Researcher: Our minibinder covers a patch of strands, a loop and a short helix on an ImmA/IrrE family metallo-endopeptidase from Microbacteriaceae.

The target is: MGLTVVHAPIRTAHELWLPERNTIVVRSGLRRVHDRSALAHGIAHAMLGHEDARPKHEVQADRVAASNLIDLDECREVMKWAPDCARLARELDVSTRLARVFLNVHGLAG

The starting binder is: QRVIEFSKSDMAVVALEDDKGNSLTILIFPLRSKRKPPRYEMYFQRRVGDRLSLKKLPGERTYEEVLAVIEELLRSGKFRIVAVQ

Folding the sequences together gives this model.
Amino acid sequence: MGLTVVHAPIRTAHELWLPERNTIVVRSGLRRVHDRSALAHGIAHAMLGHEDARPKHEVQADRVAASNLIDLDECREVMKWAPDCARLARELDVSTRLARVFLNVHGLAG
Amino acid sequence: QRVIEFSKSDMAVVALEDDKGNSLTILIFPLRSKRKPPRYEMYFQRRVGDRLSLKKLPGERTYEEVLAVIEELLRSGKFRIVAVQ
Repeated sequence: MGLTVVHAPIRTAHELWLPERNTIVVRSGLRRVHDRSALAHGIAHAMLGHEDARPKHEVQADRVAASNLIDLDECREVMKWAPDCARLARELDVSTRLARVFLNVHGLAG
Repeated sequence: QRVIEFSKSDMAVVALEDDKGNSLTILIFPLRSKRKPPRYEMYFQRRVGDRLSLKKLPGERTYEEVLAVIEELLRSGKFRIVAVQ
């Protein structure tokens, strides 16, 4: 794969995908949950072979990132006692944004 | 004296902000080459509100030319450096 991951003090975003260099730049100093989520999003761009910035590419990357970070069986178990998205995200150790994406993809939003 | 210094052999990052909360990230990559002196490529990522854009600056630059690009931005008075790696 030849993928490179670099942490750096970027301020423009949590992560940056550079397809020409096969490199993900993740903002240094992020809390763990945001670091995990940013890295997963960047890896999704790499897996999908994205070479330009388009809104559909961001949607696709979010869906892949959420699927890679969240186990469906675990999600369903946690939802039995923590159905609100913010608490669910905390229990699944992901950002609220990616938790919401996962719920929408699997028809669990509610 | 120089405003900043960065590694000549590794990727470098310069993060800048203006007084309106807009931000600019400059990424500086040393080119894989046995040429001496080494050359660099630069990327500019800008954030204005919710809008992000990324531009790879055309051409290869020497270390001093990279510094000149950054110094010109600072000379404009609009941006200040908030981090260097």

Modeller: The binder lays its sheet across the target's Val6 to Arg21, including the loop that begins at Pro9. All structures and outcomes here are computed rather than measured. Each mutant is built on, and compared with, the current lead, initially the starting binder.

Researcher: Does V13A/L52K do anything to binding? Binder Val13 rests against target Ala8 and Pro9, and binder Leu52 against target Thr12.

Modeller: Yes, it is predicted to weaken binding greatly, and no reliable bound arrangement emerges. Both replacements reduce hydrophobic surface, but that need not be the cause, and neither can be blamed individually.

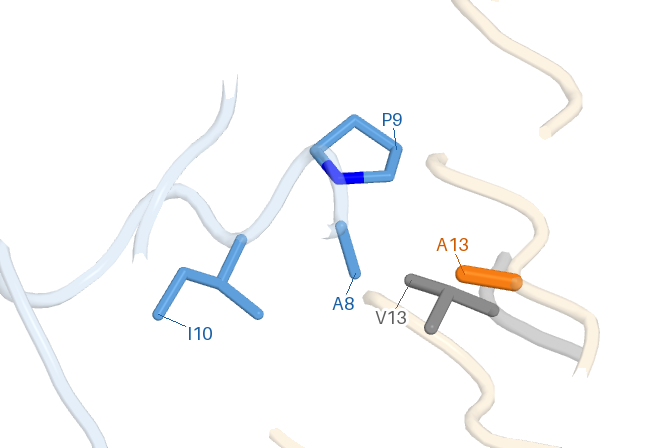
V13A beside target Ala8, Pro9 and Ile10, with the old side chain gray, the new one orange and target residues blue. Only one of the repeated predictions is pictured each time, with dashes for its possible hydrogen bonds; the description keeps to bonds found in a majority of the models.

Researcher: Describe how Y43N/R46E compares with the current lead.

Modeller: Binder Tyr43 lies against target Leu18 and Arg21 and hydrogen-bonds to Glu20, while binder Arg46 only grazes target Thr12. The mutant is predicted to bind more weakly, with its placement uncertain. Asparagine lacks the ring's breadth and reach, a plausible cause, though the charge reversal may contribute.

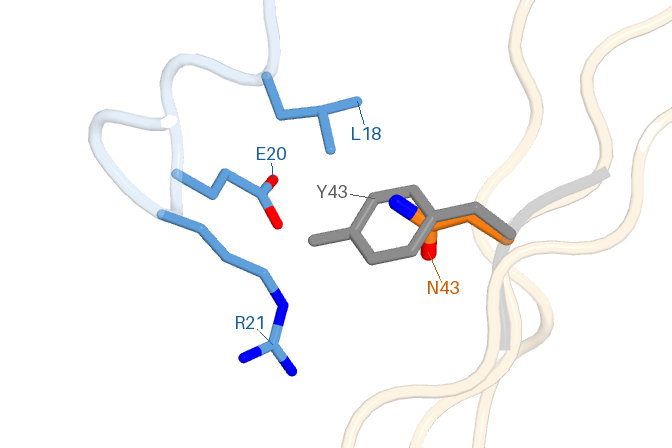
Y43N near target Leu18, Glu20 and Arg21.

Researcher: Binder Thr25 touches target Ile10 and hydrogen-bonds to Thr12 and the Arg11 backbone. Binder Arg47 lies against target Thr12 and bonds to its backbone. Is my colleague right that T25N/R47H binds more poorly?

Modeller: Yes, the prediction agrees, and it offers no trustworthy complex. Hydrogen bonds depend on distance and direction, so either replacement might miss its partners on the loop despite being polar.

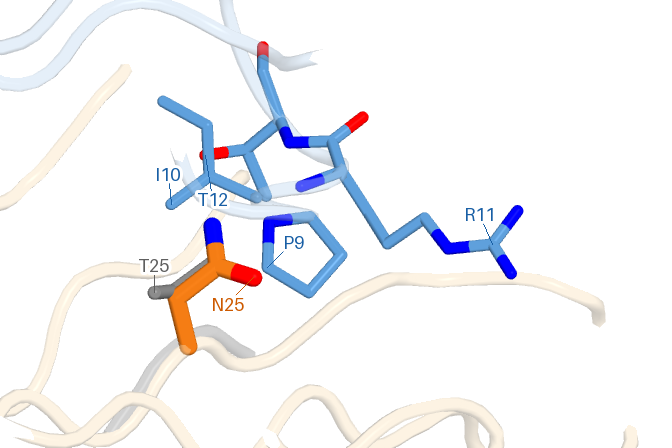
T25N by the target loop from Pro9 to Thr12.

Researcher: Does Q45M/K56L affect binding?

Modeller: Binder Gln45 hydrogen-bonds to target Thr12 and also touches Leu16, while binder Lys56 forms a salt bridge with target Glu20. Predicted binding falls sharply, and the binder has no dependable placement. Methionine and leucine cannot supply those polar interactions, so losing one or both may be responsible.

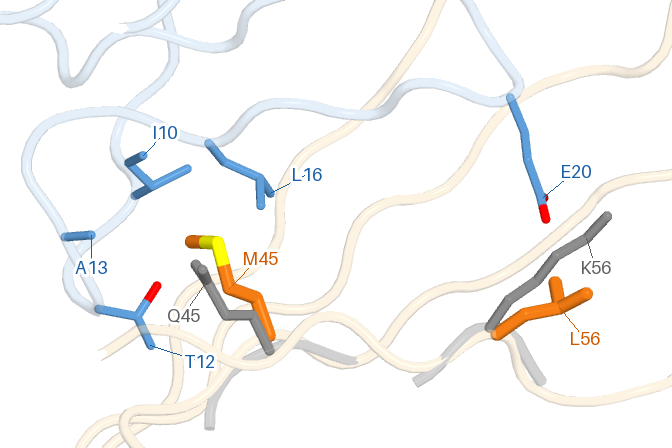
Q45M/K56L overlaid on the lead's pose, with target Thr12, Leu16 and Glu20.

Researcher: How does K36G compare? Lys36 is in a binder loop and has no lasting contact with the target.

Modeller: It is predicted to bind about as the current lead does. Glycine makes no steady contact either, which probably explains the indifference. The lead keeps its lysine.

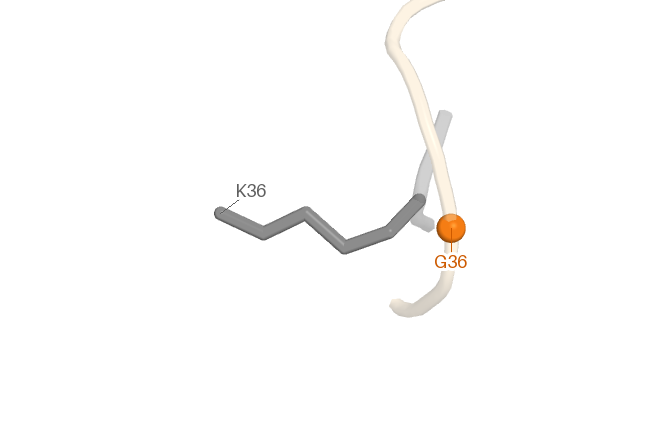
K36G, with no target residue near enough to be drawn.

Researcher: My colleague expects F29W/V82K to bind more poorly. Binder Phe29 sits against target Leu18 and Arg21, and binder Val82 against target Arg11. Is that expectation borne out?

Modeller: Yes, predicted binding is far weaker, with no convincing arrangement of the two proteins. Lysine could bring a positive charge close to target Arg11, but this pair cannot separate that from the effect of the larger ring.

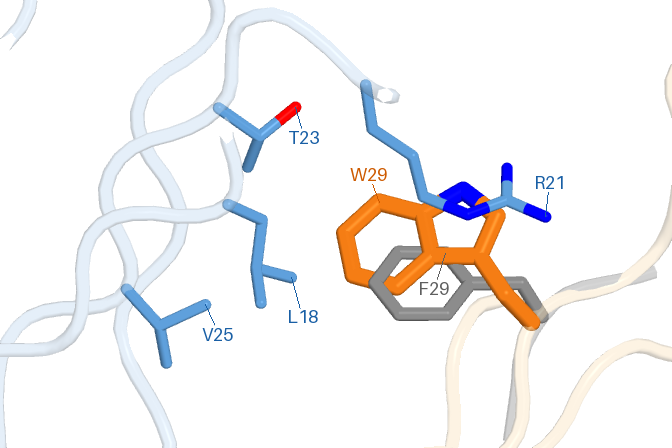
F29W among target Leu18, Arg21, Thr23 and Val25.

Researcher: Does L52F/L54N change anything? Binder Leu52 meets target Thr12, and binder Leu54 covers target Leu16 and Leu18.

Modeller: Yes, it weakens predicted binding and leaves the docking uncertain. A polar amide is a poor partner for two leucines, so I suspect Asn54, although it is not tested alone.

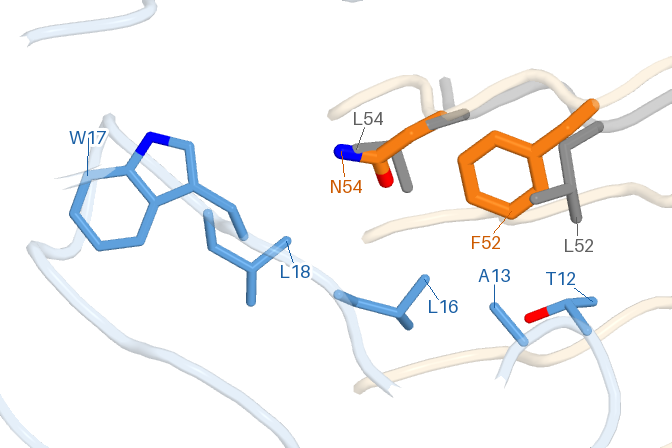
L52F/L54N with target Thr12, Ala13, Leu16, Trp17 and Leu18.

Researcher: Describe V13S/Q45S against the current lead. Binder Val13 contacts target Ala8 and Pro9, while binder Gln45 bonds to target Thr12 and touches Leu16.

Modeller: It is predicted to bind more tightly and becomes the current lead. Ser13 only brushes its neighbours, while Ser45 keeps the hydrogen bond and contacts that glutamine had. Binder Leu27 trades target Leu16 for Leu18, and binder Thr25 loses its bond to target Thr12. Smaller side chains may let the sheet settle differently, but the credit belongs to the pair.

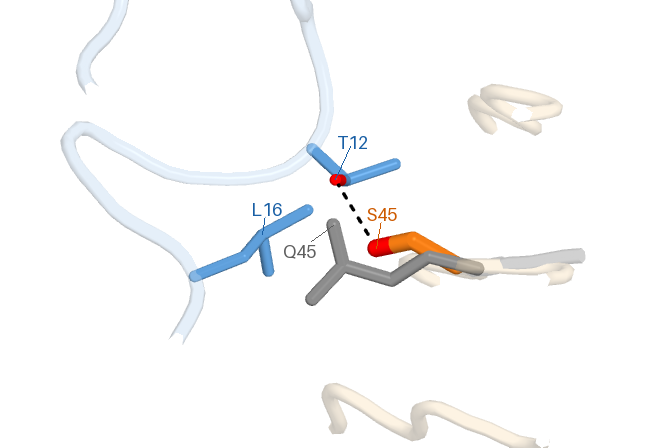
Q45S next to target Thr12 and Leu16.

Researcher: In this lead, binder Phe29 touches target Leu18 and Arg21, and binder Leu52 touches target Thr12 and Ala13. Does F29W/L52F bind more poorly, as my colleague thinks?

Modeller: No, predicted binding is comparable, and the lead stands. Trp29 keeps the old contacts and extends to target Thr23 and Val25, while Phe52 meets target Thr12 and Leu16. Extra contact brings no evident gain. Their tolerance here suggests that V82K and L54N drove the earlier losses, though the background has also changed.

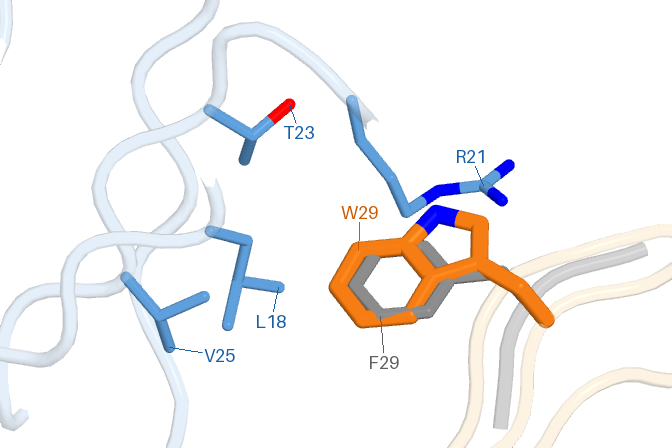
F29W with target Leu18, Arg21, Thr23 and Val25.

Researcher: Does S23L/L52K have any effect? Binder Ser23 lies against target Arg11 and Thr12, and binder Leu52 against target Thr12 and Ala13.

Modeller: Yes, it strengthens predicted binding, and both replacements enter the current lead. Leu23 meets the same target residues, perhaps covering the hydrocarbon part of Arg11 better, while Lys52 hardly reaches the target. Neither is isolated. L52K also appeared in the much weaker first mutant, so its accompanying residues seem to matter.

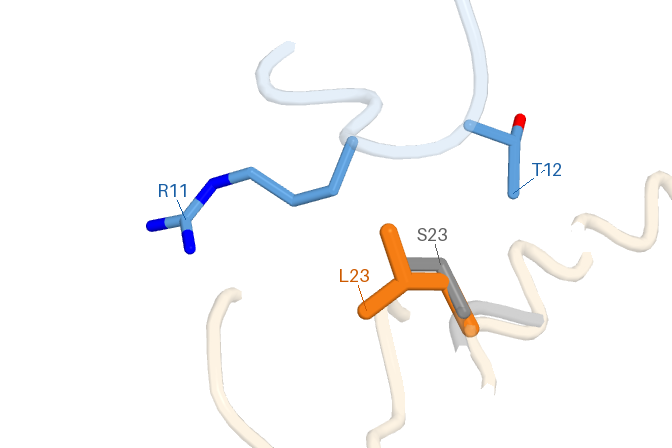
S23L against target Arg11 and Thr12.

Researcher: How does L27F/Y43L compare? Binder Leu27 and Tyr43 both touch target Leu18, and the tyrosine also engages target Glu20 and Arg21.

Modeller: It is predicted to bind much more weakly, without a credible bound position. Leucine cannot hydrogen-bond to Glu20, and phenylalanine may crowd the neighbouring space. Moving a ring to another position apparently does not preserve the fit.

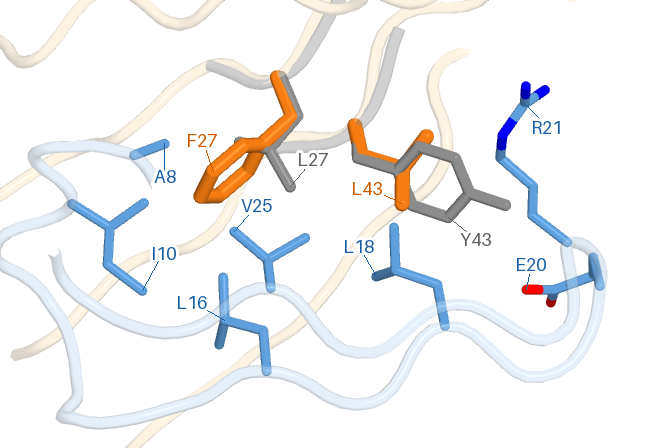
L27F/Y43L overlaid on the lead's pose, with target Leu16, Leu18, Glu20, Arg21 and Val25.

Researcher: Y43S/V84T replaces that tyrosine along with binder Val84, which just skims target Pro9. My colleague expects poorer binding. Do you agree?

Modeller: Yes, the predicted loss is large, and the complex is poorly defined. Serine has a hydroxyl, but is probably too short to reach target Glu20 or cover Leu18. The milder change at 84 seems the less likely cause.

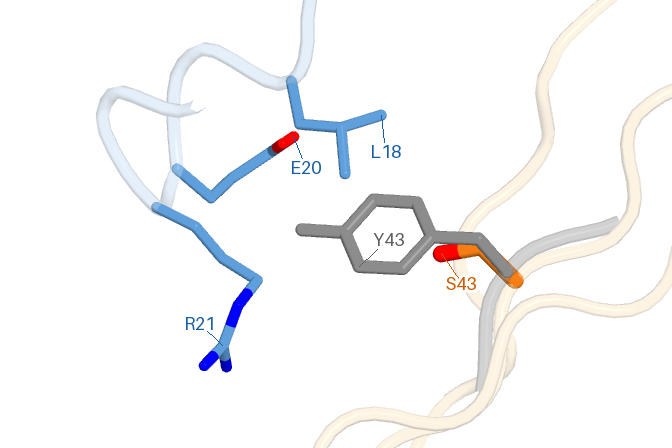
Y43S overlaid on the lead's pose, facing target Leu18, Glu20 and Arg21.

Researcher: Does F29L/L31E alter binding? Binder Phe29 contacts target Leu18 and Arg21, while binder Leu31, in a loop, grazes that arginine.

Modeller: Not really: it is predicted to be neutral, so the lead stays. Leu29 keeps both contacts, suggesting that a ring is unnecessary there, and Glu31 remains marginal. The backbone of binder Pro30 gains a hydrogen bond to target Arg21. Binder Arg32 bonds to the target Glu20 backbone but also approaches the like-charged Arg21, so these effects may cancel.

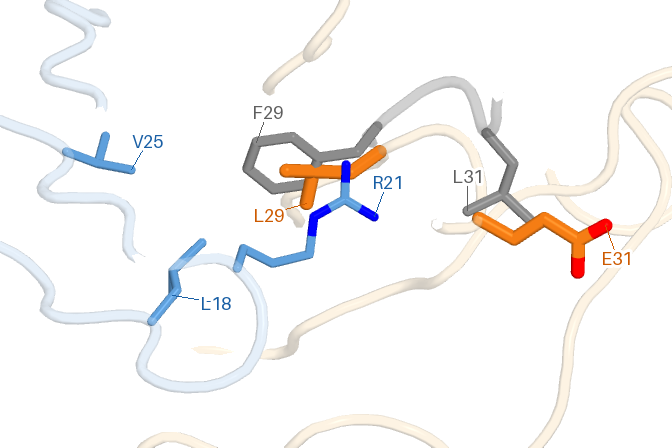
F29L/L31E near target Leu18, Arg21 and Val25.

Researcher: Describe Y43A alone, at the binder tyrosine that meets target Leu18, Glu20 and Arg21.

Modeller: It is predicted to bind far more weakly than the current lead, and cannot be placed with confidence. This single replacement shows that the tyrosine matters in itself, presumably because alanine gives up both the ring's packing and the hydrogen bond.

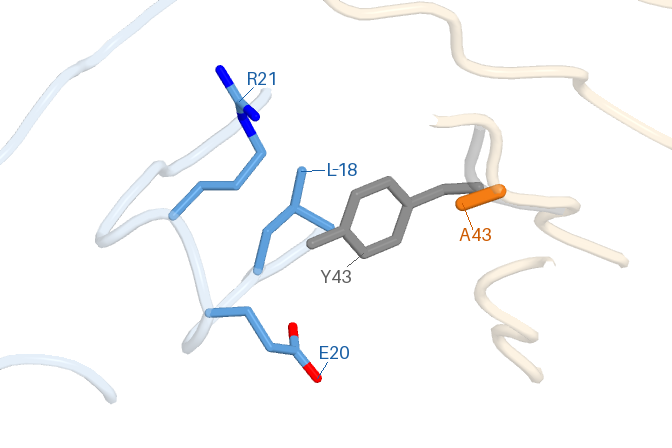
Y43A overlaid on the lead's pose, with target Leu18, Glu20 and Arg21.

Researcher: F29Y adds a hydroxyl to the binder ring lying against target Leu18 and Arg21. Is my colleague right to expect poorer binding?

Modeller: Yes, predicted binding is much poorer, with no reliable docking. Bulk alone is an unlikely reason, since tryptophan and leucine were each tolerated in paired replacements. The hydroxyl may point into a spot without a hydrogen-bond partner, but no contacts are available to confirm that.

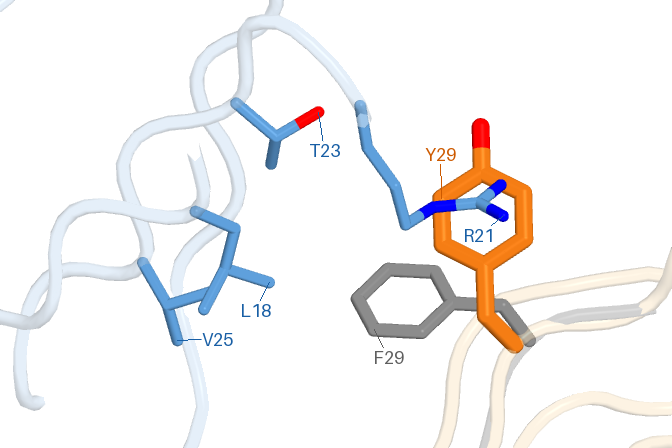
F29Y overlaid on the lead's pose, among target Leu18, Arg21, Thr23 and Val25.

Researcher: Does M11Y/E41V make a difference? Binder Met11 touches target Val6, and binder Glu41 forms a salt bridge with target Arg21.

Modeller: Yes, it greatly weakens predicted binding, and the binder adopts a different pose. Tyr11 now meets target Val5 and Leu39, while Val41 has no stable contact. Losing the charge pair or accommodating the rigid ring could each dislodge the binder.

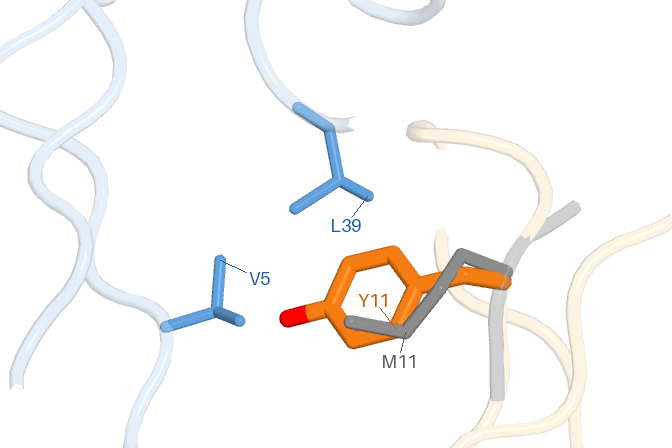
M11Y with target Val5 and Leu39, the previous binder overlaid on the new pose.

Researcher: How does L23Y/Y43I compare? Binder Leu23 covers target Arg11 and Thr12, and binder Tyr43 spans target Leu18, Glu20 and Arg21.

Modeller: It is predicted to bind more weakly than the current lead. Tyr23 retains only target Arg11, and Ile43 scarcely reaches Leu18 and Arg21, with no bond to Glu20. That target glutamate gains a salt bridge from binder Lys56, but also sits near the like-charged binder Glu41. Thinner packing at both replaced positions probably contributes.

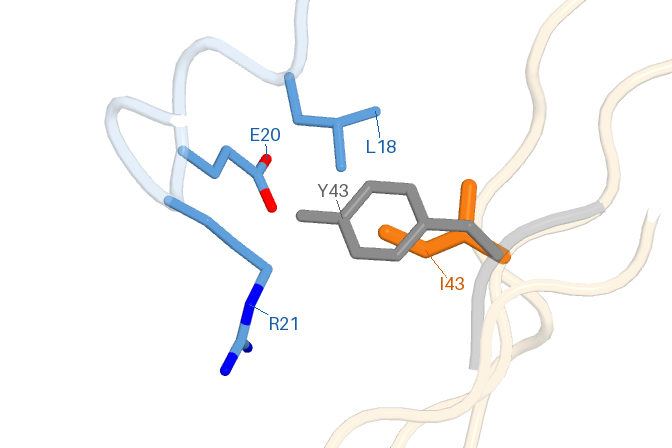
Y43I beside target Leu18, Glu20 and Arg21.

Researcher: In the current lead, binder Thr25 touches target Ile10 and hydrogen-bonds to the Arg11 backbone. Does T25D bind more poorly, as my colleague thinks?

Modeller: No, it is predicted to bind more strongly and becomes the current lead. Asp25 lies against target Ile10, Arg11 and Thr12, hydrogen-bonding to the backbones of the latter two and to the Thr12 side chain. Its carboxylate probably suits the loop because both oxygens accept hydrogen bonds. Asparagine, present in an earlier, weaker pair, has only one such oxygen. No salt bridge with Arg11 appears.

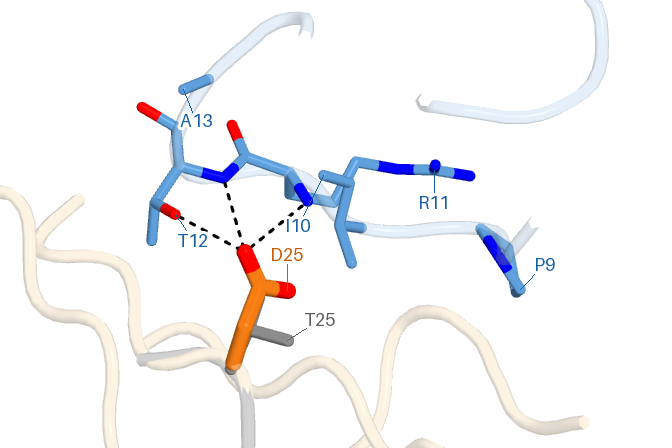
T25D along the target loop from Pro9 to Ala13.

Researcher: Which design is best overall?

Modeller: That last lead, carrying V13S/S23L/T25D/Q45S/L52K. It is predicted to bind far better than the starting binder, with a confidently modelled interface.

Its sequence is: QRVIEFSKSDMASVALEDDKGNLLDILIFPLRSKRKPPRYEMYFSRRVGDRKSLKKLPGERTYEEVLAVIEELLRSGKFRIVAVQ

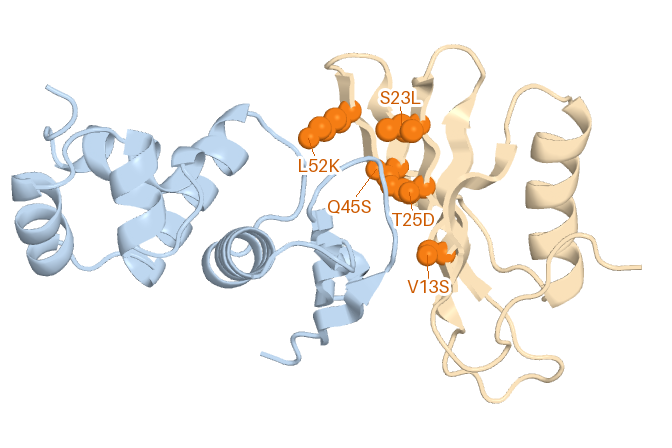
The final complex, with the target pale blue, the binder pale orange and side chains that differ from the start as orange spheres.

Researcher: So what does this target want from a binder?

Modeller: The predictions favor two anchoring regions. At the target's Ile10 to Thr12 loop, they favor binder Asp25 accepting hydrogen bonds, supported by a small polar Ser45 and a hydrophobic Leu23, although those two gained only in pairs. At target Leu18, Glu20 and Arg21, they favor binder Tyr43, whose ring packs while its hydroxyl bonds. Around it belong hydrophobic side chains at binder positions 27, 29 and 54, and Glu41 opposite target Arg21. Binder Met11, Ala83 and Gln85 cover the target's Val6 to Pro9 edge.

The clearest things to avoid are replacing Tyr43, since every mutant that did so has weaker predicted binding, and putting tyrosine at 29. Paired replacements also caution against a polar residue at 54, lysine at 82, and removing the hydrogen-bonding group at 45 or the charge at 41. Binder position 36 looks indifferent, and 52 tolerates quite different side chains in the right context.